# Side-chain changes in a minibinder against a bacterial haloacid dehalogenase

The site on this bacterial haloacid dehalogenase posed a mixed chemical problem. Its prolines and leucines offered nonpolar surface but few hydrogen-bonding groups, while its arginines and lysines were flexible, charged and costly to take out of water. An 87-residue minibinder had to accommodate both.

Nothing was measured in a laboratory: structures and outcomes alike were computed.

Target sequence: MILVFDLDDTLFDDMQFVRGGLHEVSRYLHKTYSIPTNVSFPLFIRQAGKNRSRVFDNVLSMLGLHTKREIKKCIGIYRSHKPRLSLHGDALRCFKRLRAFPLYIVTDGHKTVQAAKIKALGLDKHVKFSFITHRYGVRHAKPSPWCFLKICKIEKVHPGEVVYVADNPEKDFVGIKPLGFVTVRILRGRCRHIVKTRRHEAAFRIDSLDELTLEFLDKIIRTD

Starting binder: EKKISKDELREQIKKDLKKYLKELGLSNLVKHVDSYIDTAEKNGAFKDEEFTEEEGKESMQNLFLLFQFYYPEFSEKSEDLLDELFG

Computed backbone of the complex, before any changes:
Amino acid sequence: MILVFDLDDTLFDDMQFVRGGLHEVSRYLHKTYSIPTNVSFPLFIRQAGKNRSRVFDNVLSMLGLHTKREIKKCIGIYRSHKPRLSLHGDALRCFKRLRAFPLYIVTDGHKTVQAAKIKALGLDKHVKFSFITHRYGVRHAKPSPWCFLKICKIEKVHPGEVVYVADNPEKDFVGIKPLGFVTVRILRGRCRHIVKTRRHEAAFRIDSLDELTLEFLDKIIRTD
Amino acid sequence: EKKISKDELREQIKKDLKKYLKELGLSNLVKHVDSYIDTAEKNGAFKDEEFTEEEGKESMQNLFLLFQFYYPEFSEKSEDLLDELFG
Repeated sequence: MILVFDLDDTLFDDMQFVRGGLHEVSRYLHKTYSIPTNVSFPLFIRQAGKNRSRVFDNVLSMLGLHTKREIKKCIGIYRSHKPRLSLHGDALRCFKRLRAFPLYIVTDGHKTVQAAKIKALGLDKHVKFSFITHRYGVRHAKPSPWCFLKICKIEKVHPGEVVYVADNPEKDFVGIKPLGFVTVRILRGRCRHIVKTRRHEAAFRIDSLDELTLEFLDKIIRTD
Repeated sequence: EKKISKDELREQIKKDLKKYLKELGLSNLVKHVDSYIDTAEKNGAFKDEEFTEEEGKESMQNLFLLFQFYYPEFSEKSEDLLDELFG
């Protein structure tokens, strides 16, 4: 049996990275434009809660600084900040409980950002390998099964022997579930309230990684 | 939006995989297509009763990627084809 985990909002609260990065951008705006951090930081946090893809565009427009140069600079500061991150307590317990099995990470995102998260969380001590999908090309990001099939090749197993635990029913399960991978949705983070069709939903749901017991895992492998 | 049944999608994927194997000079693999798709279905492919055009294309892409995993000859010769079809 092989276990694969998503990173963001599965193993740790991704808002830790987001808050740290946006705070550093706010410090840059204070230093460069005399905009107080207590003005810009709440604007960044509010916009990140609404639409993460346009945070810098929207806030810089509100501040009268909306140029391609400033957007690029804010993105660079955000991506390169030194994050302070901690795993969820249940993730640490889960890694200890399941340490006899090969453990992997498959995560989408900017390769520098995801690498910094993995390093800051000390995940190299817990998992055999971490796939940052964008290192292999954006087309290999989830829902593509490409990284999961690489794990099957490395471990010399079929899809039905691989359990994937993730939080986002929009992309995490729809590509691999039809191929016979065992899918488990953890109901946490910003995706916990998303309702999707049966095609997009994982085969199983949990509220905590503490539910990934040997008994539970034996049951879901035999059932799926 | 037009939908097709799981049976229609299964047969279309079989037909298209056989077609591309012949085009790539891999006709020796055509004999494996039916049993491959039948095995994939037993493992959980085609669990929905019907598919949109976009859902069908995604299913075909993913089953072609799984076929590359099982058949290295196809993996070696099909990279450009899969990029053209699904890239």

Each step made one change to the reference, meaning the best design up to that point.

Step 1. N62I replaced an asparagine in the binder's third helix that rested against target Pro145 and Leu179. Given this change, the variant was expected to fall short of the reference in binding. It could not be placed reliably on the target, so its contacts were unknown. The position may have needed asparagine's particular shape and polarity.

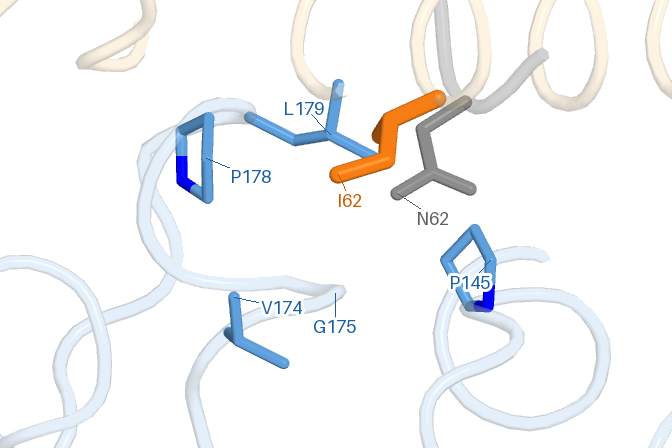
N62I beside target Pro145, Gly175 and Leu179, with the old side chain gray, the new one orange and target residues blue. These views use one predicted model apiece and draw its polar contacts as dashes; a bond that most other predictions lack is treated as absent in the text.

Step 2. E58Q removed the charge from a third-helix glutamate that formed a salt bridge with target Arg199. The predicted verdict on binding was an improvement, and this variant became the reference. Gln58 had no consistent target partner, so the contacts did not explain the gain. Possibly the charge was redundant, with binder Asp48 and Glu55 already near that arginine.

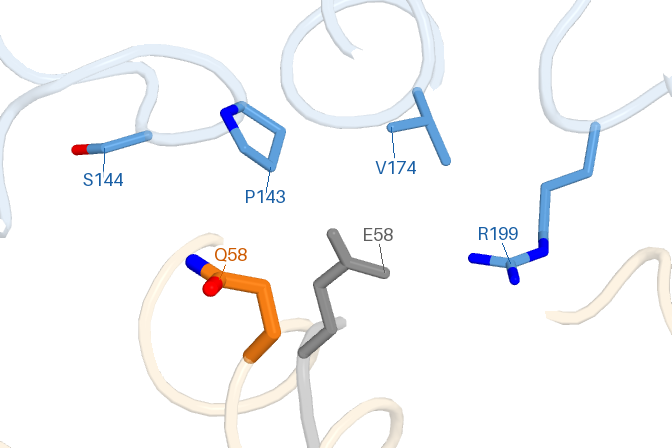
E58Q with target Pro143, Ser144, Val174 and Arg199.

Step 3. G44M put a long side chain on a loop glycine that grazed target Pro178. This form of the binder was predicted to grip less tightly. Met44 only brushed target Lys177 and Pro178, while binder Phe51 lost its contact with target Arg199. The loop may have depended on glycine's backbone freedom.

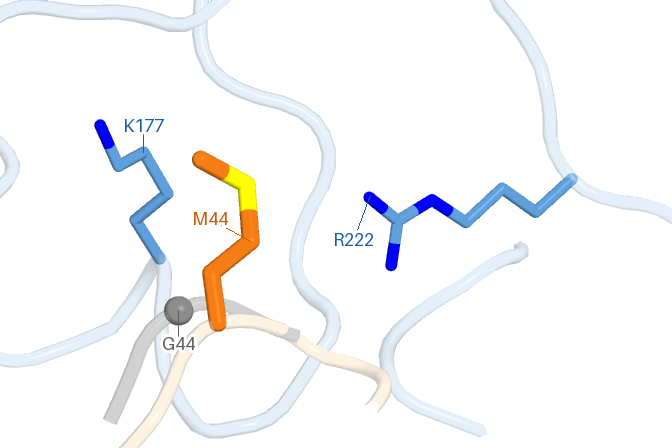
G44M with target Lys177 and Arg222.

Step 4. Y70F took the hydroxyl from a third-helix tyrosine in light contact with target His158 and Pro159. The modelled effect was a looser hold. Phe70 settled against His158, but binder Asn43 came away from target Gly180. The hydroxyl, which had hydrogen-bonded to His158 in the starting design, perhaps helped position this reference.

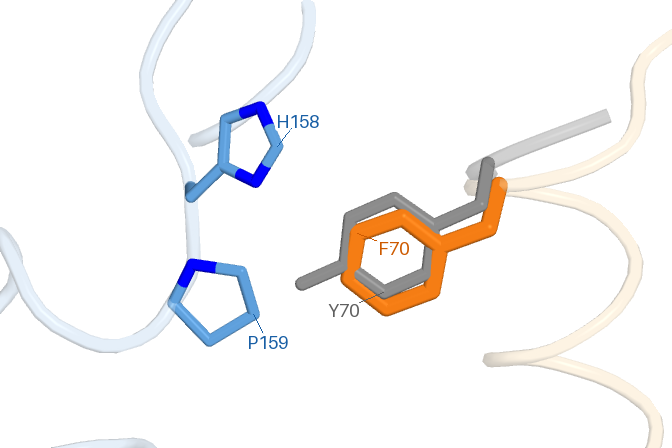
Y70F with target His158 and Pro159.

Step 5. N62F introduced an aromatic ring where binder Asn62 met target Pro145. The variant was computed to bind far less strongly than the reference. No dependable bound arrangement emerged, and a large nonpolar ring was plausibly a poor substitute for a compact amide.

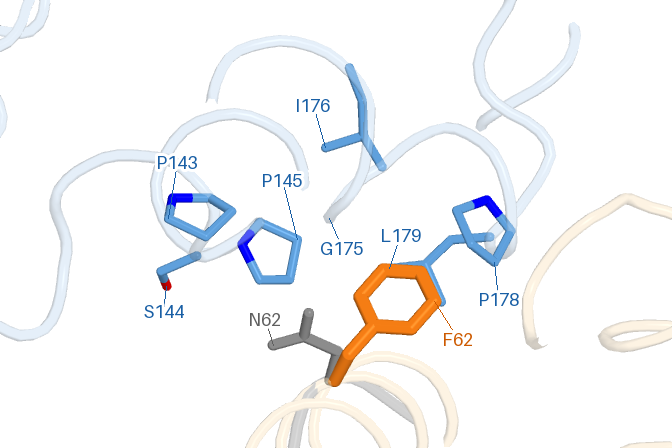
N62F, laid onto the earlier design's pose, near target Pro145, Gly175 and Leu179.

Step 6. G44V placed a branched side chain at the loop glycine skimming target Pro178. With valine there, the binder was expected to fall well short of the reference in binding. Its placement was uncertain, but the result agreed with methionine's in suggesting a loop shape that glycine adopted most easily.

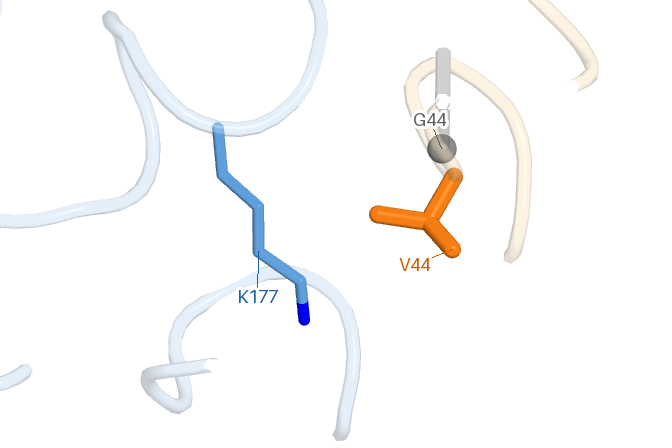
G44V with target Lys177.

Step 7. D48W exchanged a loop aspartate, which lay against target Arg199 and formed a salt bridge with it, for tryptophan. The computed verdict was roughly steady binding, and the reference stayed. Trp48 lay along target Arg198 and Arg199. Binder Ala45 gained a backbone hydrogen bond with target Pro178, and binder Tyr70 bonded to target His158, although binder Asn43 left target Gly180. The new contacts may have offset the lost ion pair.

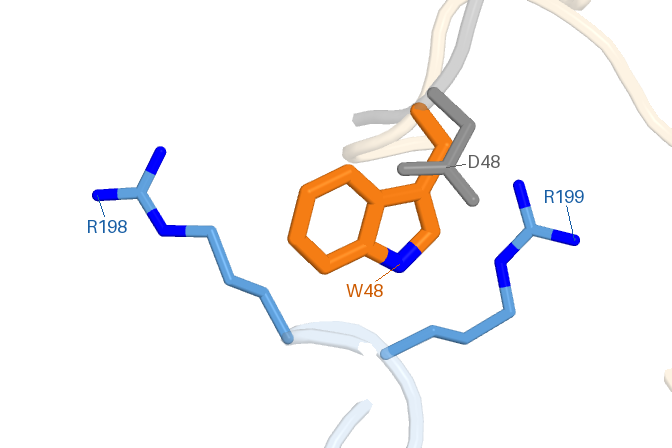
D48W with target Arg198 and Arg199, the old binder laid onto the new pose.

Step 8. L66F enlarged a third-helix leucine that leaned on target Leu179. The phenylalanine form was predicted to grip less tightly, even though its ring reached target Leu149 and Pro159 as well as Leu179. The extra bulk may have kept the helix from seating comfortably.

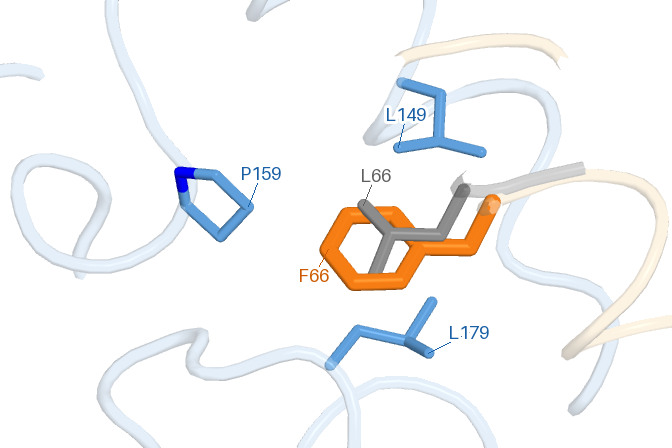
L66F with target Leu149, Pro159 and Leu179.

Step 9. L63I moved the branch point of another third-helix leucine touching target Leu179. The predicted effect was a looser hold. No trustworthy complex was available to explain it, though branching next to the backbone generally suits a helix less well.

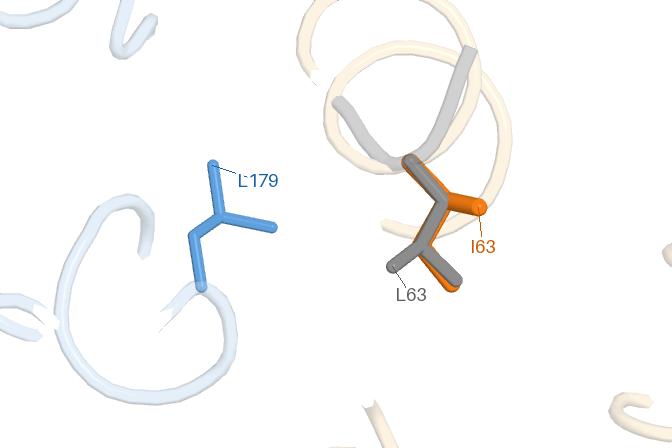
L63I with target Leu179.

Step 10. L65W substituted tryptophan for the third-helix leucine lying against target Pro145. In the computed comparison, the variant bound far less strongly than the reference. Its position on the target was unresolved, and the indole was possibly too large for the space beside the proline.

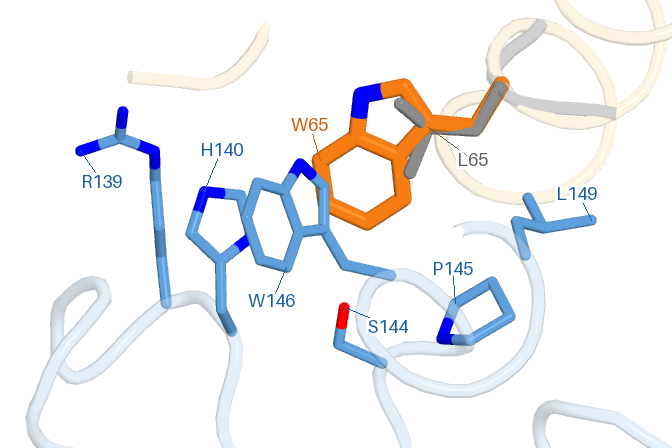
L65W with target Arg139, Pro145, Trp146 and Leu149.

Step 11. D48N neutralized the loop aspartate paired with target Arg199 while preserving its size. Given this change, binding was expected to fall far below that of the reference. No reliable complex was obtained. One reading was that asparagine gave up the charge without supplying the broad surface with which tryptophan had compensated.

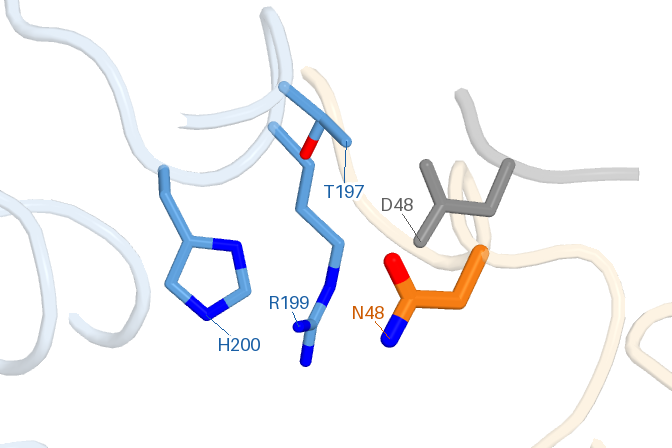
D48N with target Thr197, Arg199 and His200.

Step 12. N62A trimmed binder Asn62, which sat against target Pro145, to a methyl side chain. The predicted verdict was much worse binding, with no well-defined placement. Since small, branched and aromatic nonpolar replacements all lost ground, the amide itself probably mattered.

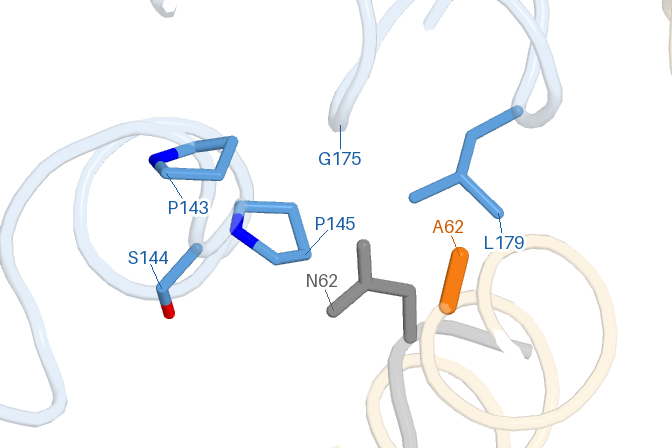
N62A with target Pro145, Gly175 and Leu179.

Step 13. K47D reversed the charge of a loop lysine lying close to the target's positive Arg198. This form was predicted to grip far more tightly and became the reference, retaining E58Q. Asp47 formed a salt bridge with Arg198 and rested on target Arg199. Nearby, binder Asn43 traded contact with target Gly180 for a hydrogen bond to the backbone of target Pro178, binder Ala45 met that same proline, and binder Asp48 hydrogen-bonded to target Thr197. Turning repulsion into attraction probably let the whole loop settle.

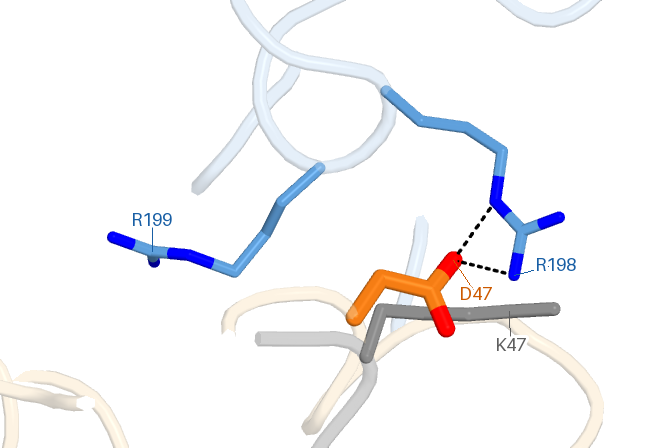
K47D with target Arg198 and Arg199.

Step 14. F69V shrank a third-helix phenylalanine that covered target Leu149, Cys152 and Lys153. The modelled effect was a much looser hold. Val69 still reached all three, binder Leu66 gained target Leu149 and Pro159, and binder Asn43 returned to target Gly180. However, the new hydrogen bonds from Asn43 and Asp48 disappeared, along with Asp47's contact with target Arg199. The binder may have shifted to fill the ring's space, at the loop's expense.

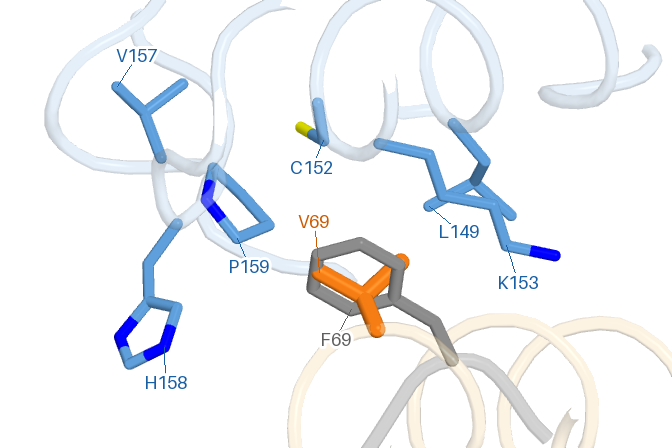
F69V with target Leu149, Cys152 and Lys153.

Step 15. L66G removed the third-helix side chain leaning on target Leu179. The variant was computed to bind more strongly than the reference and replaced it. Gly66 only grazed target Leu149 and Leu179, while binder Ala40 gained contact with target Pro178. Binder Asn62 lost a hydrogen bond to the backbone of target Gly175, and binder Leu63 parted from Leu179. Together with the phenylalanine result, this suggested that less bulk allowed better seating, despite glycine's usual cost in a helix.

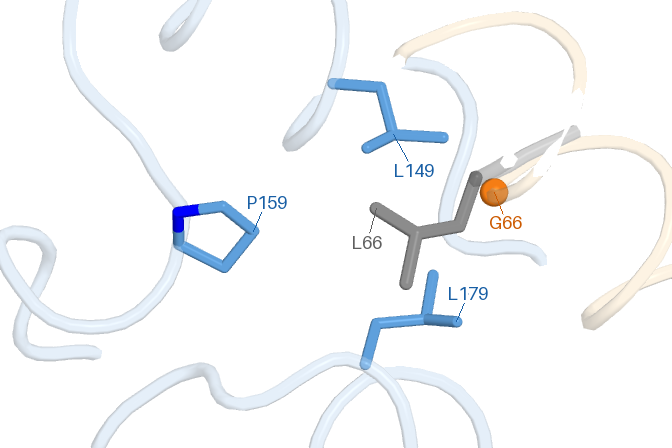
L66G with target Leu149, Pro159 and Leu179.

Step 16. Y70F again removed the hydroxyl from binder Tyr70, which now lightly touched target His158, Pro159 and Leu179. The variant was expected to roughly equal the reference in binding and was not carried forward. Phe70 rested on Pro159. The contrast with step 4 suggested that the hydroxyl's value depended on the surrounding design.

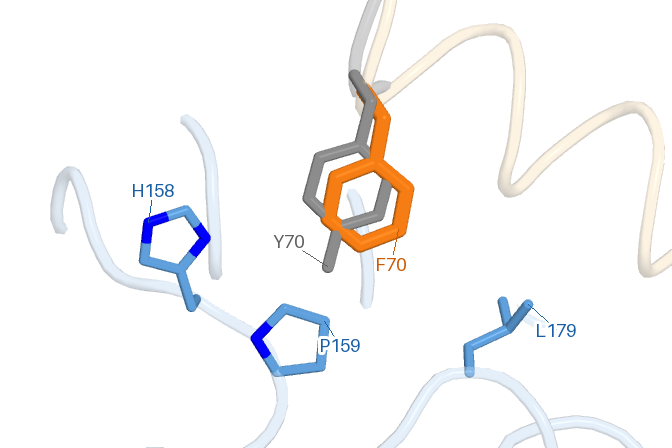
Y70F with target His158, Pro159 and Leu179.

Step 17. Y36I replaced a second-helix tyrosine that just reached target Leu179. The predicted verdict was essentially steady binding, leaving the reference in place. Ile36 made no lasting target contact, so the ring had probably contributed little.

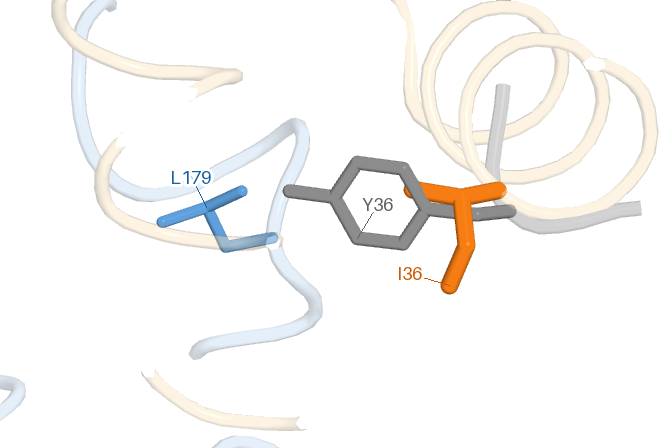
Y36I with target Leu179.

The best design overall carried K47D/E58Q/L66G and was predicted to bind far better than the start, with a confidently modelled interface.

Final binder: EKKISKDELREQIKKDLKKYLKELGLSNLVKHVDSYIDTAEKNGAFDDEEFTEEEGKQSMQNLFLGFQFYYPEFSEKSEDLLDELFG

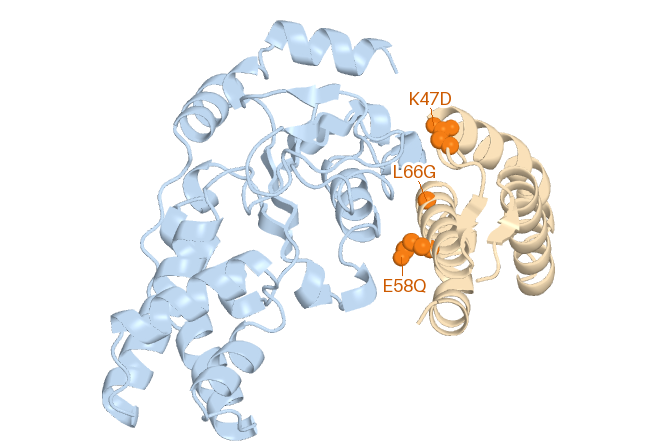
The final complex, with the target pale blue, the binder pale orange and the K47D/E58Q/L66G positions as orange spheres.

The predictions favored acidic binder residues facing the target's arginines. In the final model, Asp47 paired with target Arg198, Asp48 and Glu55 with target Arg199, and Asp83 with target Arg139, although positions 55 and 83 were never varied. Lysine at 47 and asparagine at 48 were strongly disfavored, while tryptophan at 48 was tolerated. More acid was not always preferred: position 58 did better as glutamine, which ended up against target Pro143.

Along the binder's third helix, the predictions favored asparagine at 62 and leucine at 65 against target Pro145, phenylalanine at 69 over target Leu149, Cys152 and Lys153, leucine at 63, and minimal bulk at 66. Tyrosine was the safer choice at 70, and position 36 accepted isoleucine. Around target Pro178, the preferred design made contact through Ala40, Asn43 and Ala45 and kept glycine at 44. The predictions weighed against nonpolar replacements at 62, larger side chains at 44, 65 or 66, and beta-branched ones at 63 or 69.